# Mutating a minibinder against a DUF924 protein

The starting design is a helical minibinder of 73 residues that rests its first and third helices on a DUF924 domain-containing protein from Pseudomonadota.

Target sequence: MKIAPRDIIDYWYSDRIRACWFSSTPELDREIYNQFAQIWRDASEGRLDGWCDTPEGCLALVILLDQFPRNMFRGKAKSFSTGTQAIAIVRLAIKRGFDKKIDAEQLSFLYLPFMHSENEADKLWVINIDHTTYKEGNY

Starting binder: DEKKEAIKIYRRRLNRFLRALEKEGIDSSEFEKLIEKGFDEVEDEDLDPDDFIDKMDKELMKLIRKLIKEKRK

Co-folded model of the target and the binder:
Amino acid sequence: MKIAPRDIIDYWYSDRIRACWFSSTPELDREIYNQFAQIWRDASEGRLDGWCDTPEGCLALVILLDQFPRNMFRGKAKSFSTGTQAIAIVRLAIKRGFDKKIDAEQLSFLYLPFMHSENEADKLWVINIDHTTYKEGNY
Amino acid sequence: DEKKEAIKIYRRRLNRFLRALEKEGIDSSEFEKLIEKGFDEVEDEDLDPDDFIDKMDKELMKLIRKLIKEKRK
């Protein structure tokens, strides 16, 4: 079965899954692994970069790369392995104005990776949700 | 110990974010108290490091949603 950006978003924002965003169970972690580990690997290896052409695709990729590893690889360093990649997609979405086309309820997961970024410009941007052109700089 | 190294990195990132909030004049005192309590509980083995990270991401999400609401008005 082919997984599309909409499938990731509908899954993550379903009532059942959203109730567990910050309090998962081993059963849910296994469910996410069984359904999405392969597509996560595809994303991590750049095979889903075409998803970045749309706001929905960017949101799906950020969730897939930043959040699903927390479930699939809980307790392991691998759970953070694609965080830098997710941050790059957030920057791209902002530069293209895609965040302005995403519903406010969903926008929080698009921005969450910036809260963990080591880059000062990312952190200052998310604190202000700056509407000026994003500047890549202090790495 | 992978979990201890991960929590150390996470703590550094949270503290840097607190400093960014202070520089922007945003009151971070309640968030700082939650961070200190959480790290004490992890150090005392009363809270699993992964559960602490989930708890803090929940609080970061609340802050993000507040910031979005303020700017999207």

On binder helix 3, M61, I64 and I68 cover a largely nonpolar surface that includes target F22, F109, Y111, L112 and M115, while binder D54 and D57 pair with target R70. On helix 1, F17 lies against target M115, K123 and I127, and binder R12, R13 and R16 form salt bridges to target E118.

All structures and outcomes here are model predictions, untested by experiment. Each candidate is made from, and compared with, the parent sequence, meaning the best design so far.

## L21→I + K23→Q + K58→Y + M61→Q

The L21→I + K23→Q + K58→Y + M61→Q variant is predicted to lose much of its affinity and is discarded. It cannot be placed reliably on the target. In the parent sequence, L21 touches target I127, K23 pairs with target E120, and K58 and M61 meet target F22. A polar glutamine may suit the oily surroundings of position 61 poorly, but any of these mutations could contribute.

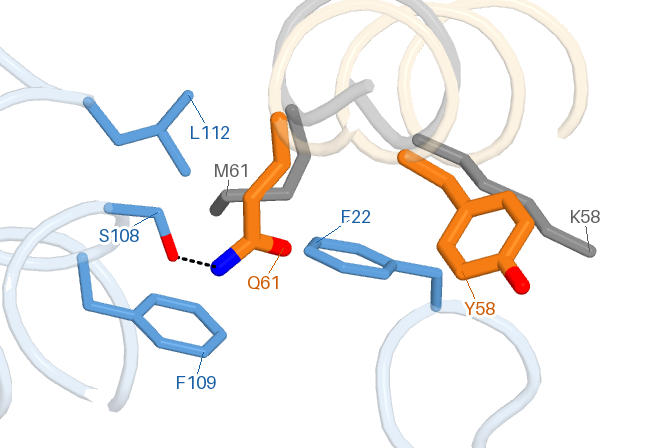
Binder M61→Q and K58→Y, with old side chains gray, new ones orange, and target F22, S108, F109 and L112 blue. The close-ups each come from a single predicted structure, whose polar contacts are dashed; the text follows the consensus of the predictions, so the two can differ.

## R16→M + R19→K + R65→K + K71→E

If R16→M + R19→K + R65→K + K71→E is made, the binder is expected to bind better, so this becomes the parent sequence. Binder E71 gains a salt bridge to target K100, and K65 rests on target S108, whereas R65 sat near the like-charged target R18. Binder M16 trades a salt bridge for packing against target E118, and position 19 still has no lasting contact. Better charge matching may help, though no mutation can be credited alone.

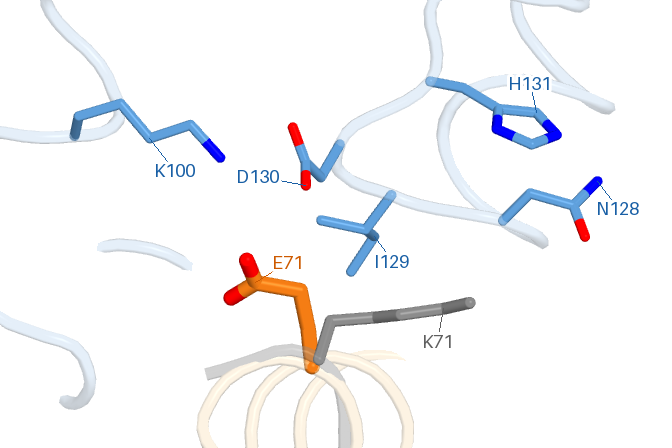
Binder K71→E beside target K100, I129 and D130.

## I9→K + R12→E

The I9→K + R12→E variant's predicted affinity falls sharply, and both mutations are dropped. Binder I9 only grazed target E118, but R12 formed a salt bridge with it. Neither replacement holds a contact, and the binder shifts. Putting a negative charge near that glutamate is a plausible cause.

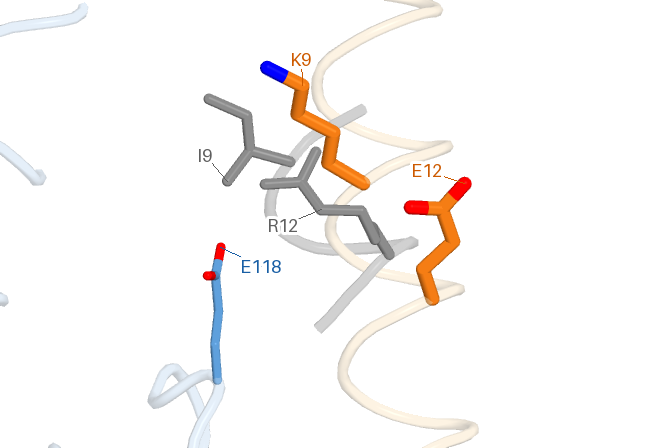
Binder R12→E and I9→K with target E118.

## I64→F

The I64→F variant loses a great deal of modelled affinity, so isoleucine stays. Binder I64 fits among target S108, Y111, L112 and M115, whereas phenylalanine keeps only Y111 and reaches target V126. Nearby binder I68 also loses packing, suggesting that the ring is too bulky here.

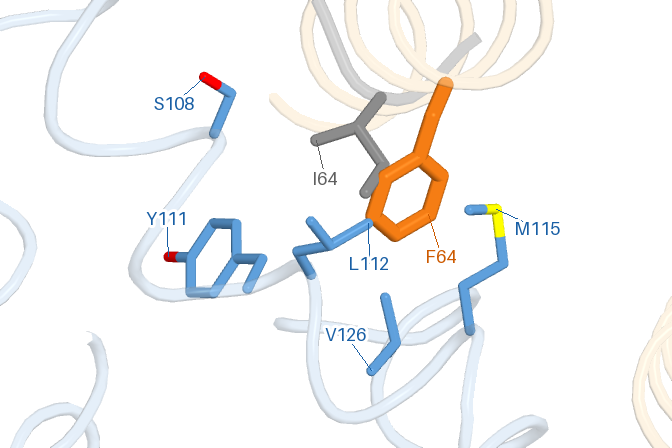
Binder I64→F among target S108, Y111, L112, M115 and V126.

## K23→N + K58→W + L60→F + E71→F

With K23→N + K58→W + L60→F + E71→F, the binder is predicted to bind about equally well, and the parent sequence stands. Salt bridges to target E120 and K100 disappear, while binder W58, F60 and F71 retain packing on target F22, M115 and I129, respectively. Either those bridges matter little or the larger rings compensate.

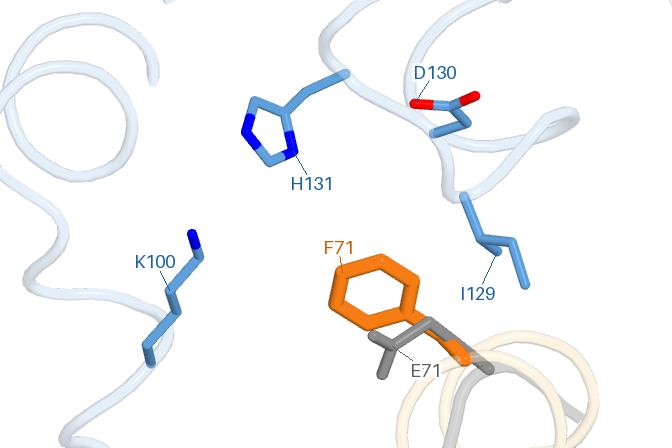
Binder E71→F near target K100, I129 and D130.

## K3→T

The K3→T variant's computed affinity is essentially maintained, and the mutation is not adopted. Lysine leans on target G75, which threonine only brushes. The bridge from binder E71 to target K100 also lapses, so neither contact seems essential.

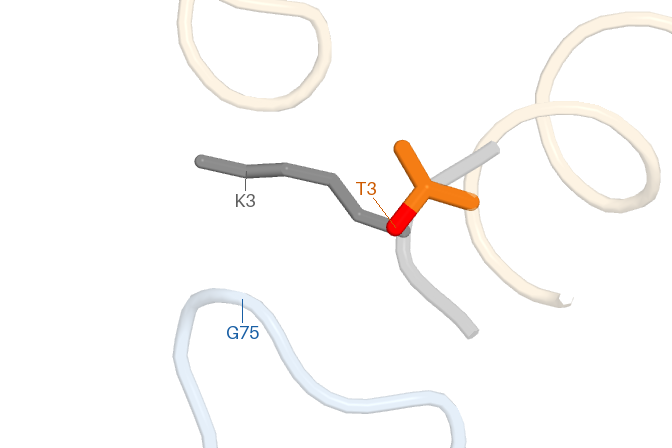
Binder K3→T next to target G75.

## E2→K + M61→K

The E2→K + M61→K variant is predicted to lose affinity heavily and is set aside. No dependable bound arrangement emerges. In the parent sequence, E2 contacts target K76 and A77, and M61 nestles among target F22, F109 and L112. Burying a lysine there is probably costly, although repulsion between binder K2 and target K76 could also matter.

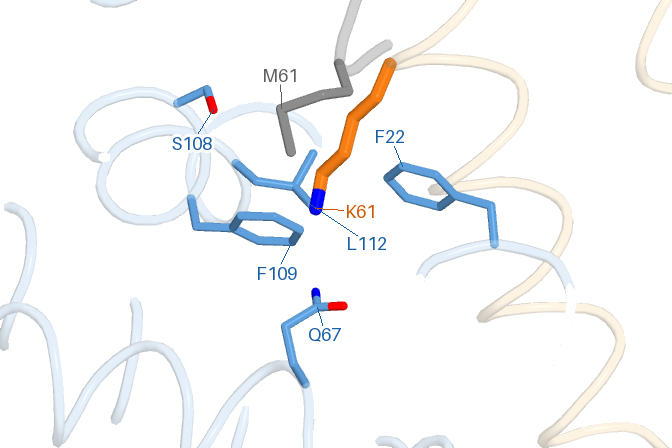
Binder M61→K, overlaid on the parent sequence's pose, with target F22, F109 and L112.

## R12→N + D54→L + K58→I + I64→V

If R12→N + D54→L + K58→I + I64→V is made, the binder is expected to bind far worse, so nothing carries forward. Position 12 loses its salt bridge to target E118, and position 54 those to target R70 and R74. Binder L54 and I58 find nonpolar partners, including target F109, but the pose moves, taking V64 to target I127 and binder M61 off target F22. The new packing apparently cannot replace the old interactions.

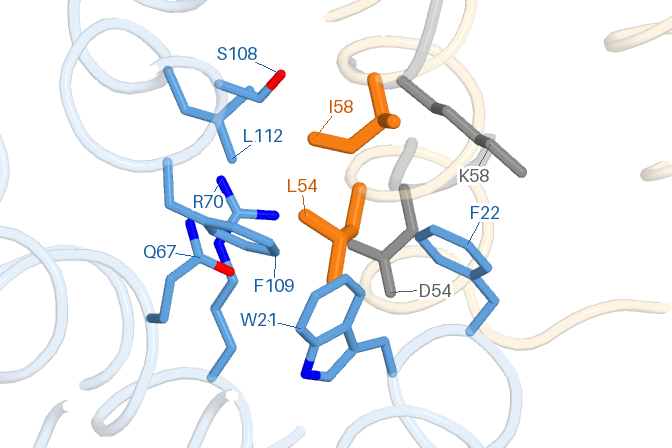
Binder D54→L and K58→I near target W21, F22, R70 and F109, with the earlier binder overlaid on the new pose.

## R12→Y + F17→Y + I64→F + E71→R

The R12→Y + F17→Y + I64→F + E71→R variant's predicted affinity drops steeply, and it is rejected. Its placement is too uncertain to reveal new contacts. The mutations remove the charge partners of target E118 and K100 and add a hydroxyl to a packed ring. I64→F, already damaging alone, may be explanation enough.

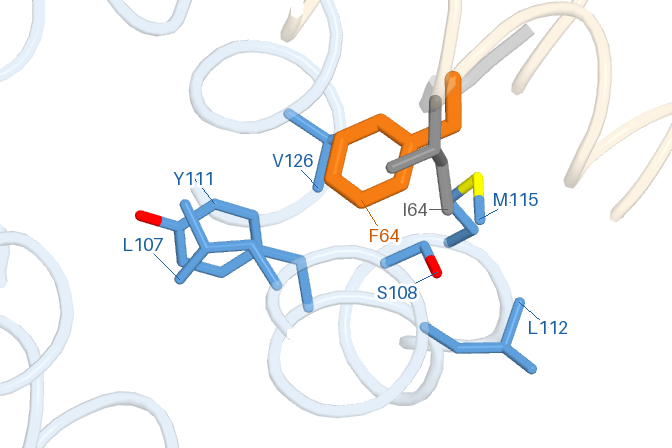
Binder I64→F with target L107, Y111, L112 and M115.

## M61→T

The M61→T variant suffers a large loss of predicted affinity, so methionine stays. Again there is no trustworthy pose, but now a single mutation is responsible. Short, branched and polar, threonine probably cannot fill the space among target F22, S108, F109 and L112. A need for a long nonpolar side chain would also fit the glutamine and lysine candidates.

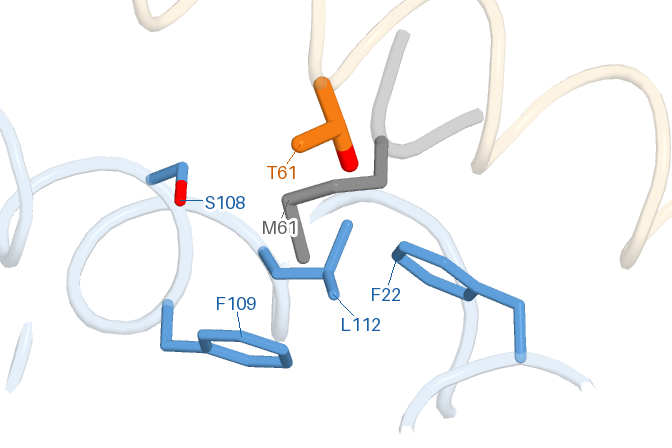
Binder M61→T with target F22, S108, F109 and L112.

## I9→M + M16→A + I26→V + I68→V

With I9→M + M16→A + I26→V + I68→V, the binder is predicted to bind worse, and the parent sequence is retained. Binder V68 keeps target Y111 but lets go of L107 and S108. Binder A16 no longer reaches target E118, and positions 9 and 26 lose their glancing contacts. Thinner packing may account for the decline.

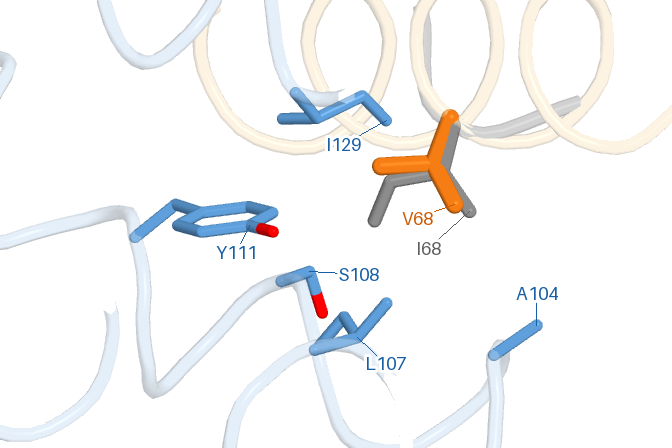
Binder I68→V near target L107, S108 and Y111.

## E2→T

The E2→T variant's modelled affinity holds about level, and E2 remains. Glutamate lies against target K76 and A77 and hydrogen-bonds to the latter's backbone, while threonine hardly reaches this patch. These contacts appear dispensable, which points toward position 61 as the trouble in E2→K + M61→K.

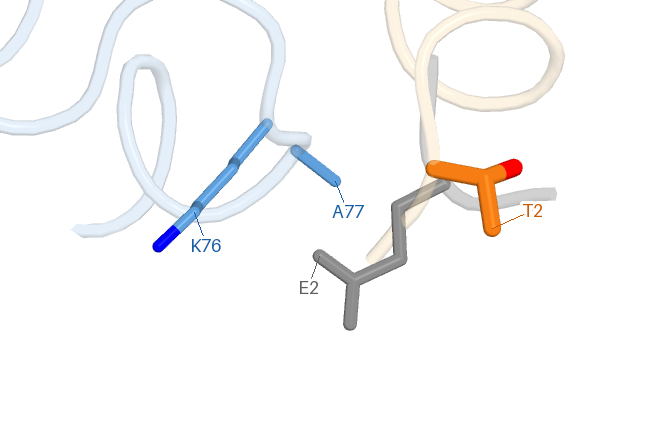
Binder E2→T beside target K76 and A77.

## R13→Q

The R13→Q variant is predicted to gain affinity and becomes the parent sequence. Glutamine gives up the salt bridge to target E118 but keeps the hydrogen bond to the backbone of target H116, adding packing and hydrogen bonding with that histidine. The binder shifts, bringing L14 onto target M115 and A20 onto target L124. The shorter, neutral side chain may let helix 1 settle more snugly.

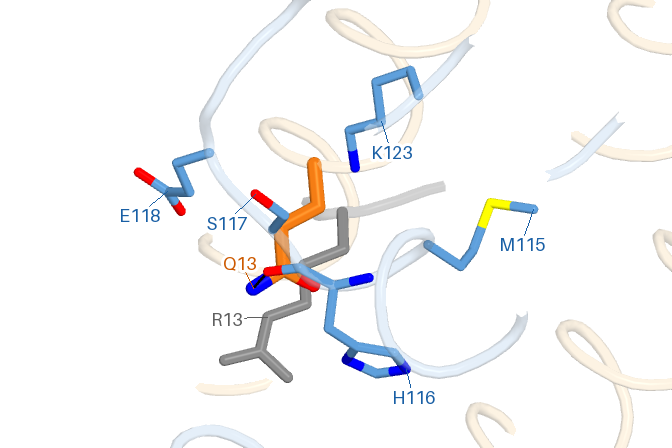
Binder R13→Q with target H116, E118 and K123.

## A20→K

If A20→K is made, the binder is expected to bind much worse, so alanine is kept. Alanine sits against target L124, while lysine also reaches target S117, N119, E120 and D122. However, the pose changes, and binder Y10 and Q13 lose interactions with target H116. The long side chain seems to make its contacts by displacing the helix.

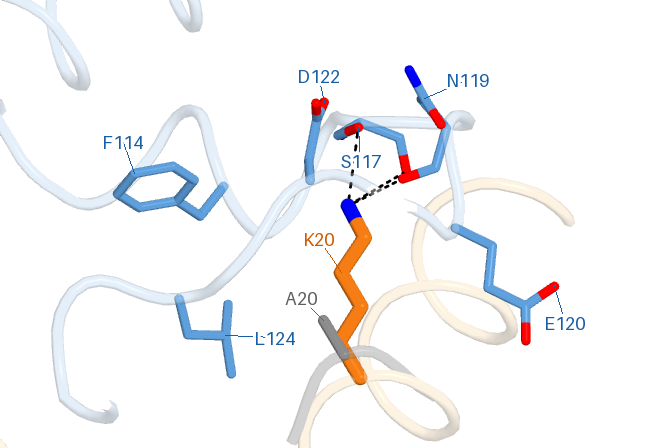
Binder A20→K near target S117, N119, E120 and L124, with the earlier binder overlaid on the new pose.

## D50→S

The D50→S variant's computed affinity increases, and the mutation joins the parent sequence. Aspartate contacted target A77 and F80, whereas serine rests on target R74 and hydrogen-bonds to the backbone of target G75. As the binder repositions, its E5 and I9 reach target A77, though some contacts with target M115 and H116 go. The benefit may come from this overall reseating.

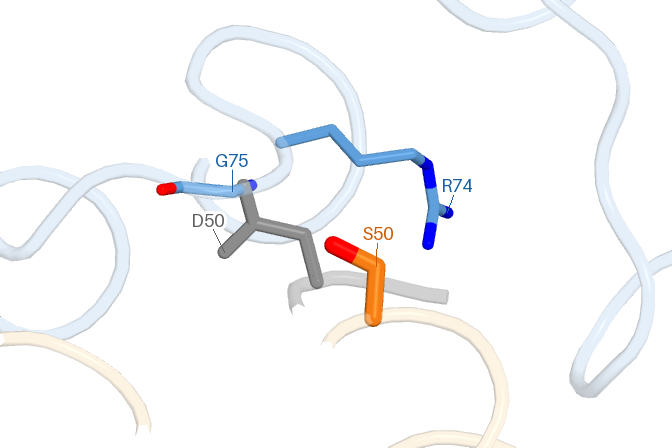
Binder D50→S beside target R74 and G75, with the earlier binder overlaid on the new pose.

## E45→K + K65→E

The E45→K + K65→E variant gains predicted affinity, and both mutations are kept. Position 45, on helix 2, has no persistent target contact either way, and E65 only skims target S108, where lysine packed. The contacts do not explain this gain.

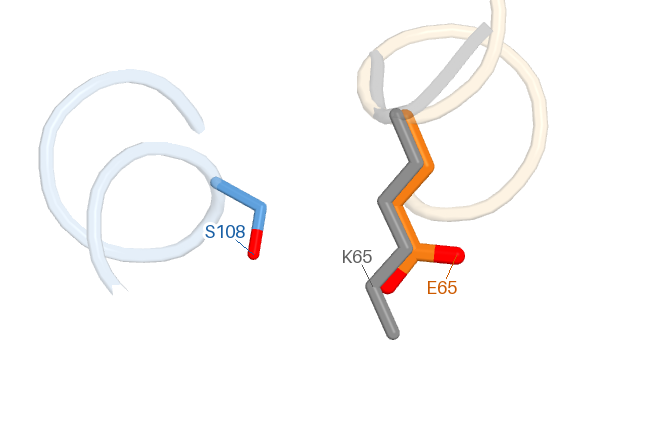
Binder K65→E next to target S108.

## The resulting design

The best design carries R13→Q + R16→M + R19→K + E45→K + D50→S + R65→E + K71→E. It is predicted to bind far better than the starting design, with a confidently modelled interface.

Final binder: DEKKEAIKIYRRQLNMFLKALEKEGIDSSEFEKLIEKGFDEVEDKDLDPSDFIDKMDKELMKLIEKLIKEERK

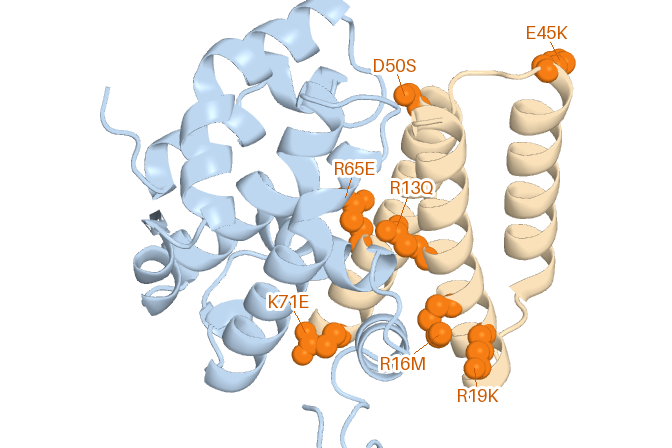
The final complex, with the target pale blue, the binder pale orange and side chains that differ from the start as orange spheres.

## What this target wants from a binder

The predictions favor a precisely fitted nonpolar core on binder helix 3: a long, flexible methionine at 61 against target F22, F109 and L112, and a branched isoleucine at 64 against target Y111, L112 and M115. Binder F17 and I68 extend this surface, although neither is mutated alone.

Around that core, they favor glutamine at binder position 13 facing target H116, a small alanine at 20 against target L124, and serine at 50 beside target R74 and G75. Binder R12 keeps its pairing with target E118, as do binder D54 and D57 with target R74 and R70, though the separate value of these bridges is unknown. Binder positions 2, 3, 23 and 71 look more tolerant.

The changes to avoid, by these predictions, are polar or charged residues at 61, an aromatic ring at 64, a long side chain at 20 and, less certainly, loss of the positive charge at 12.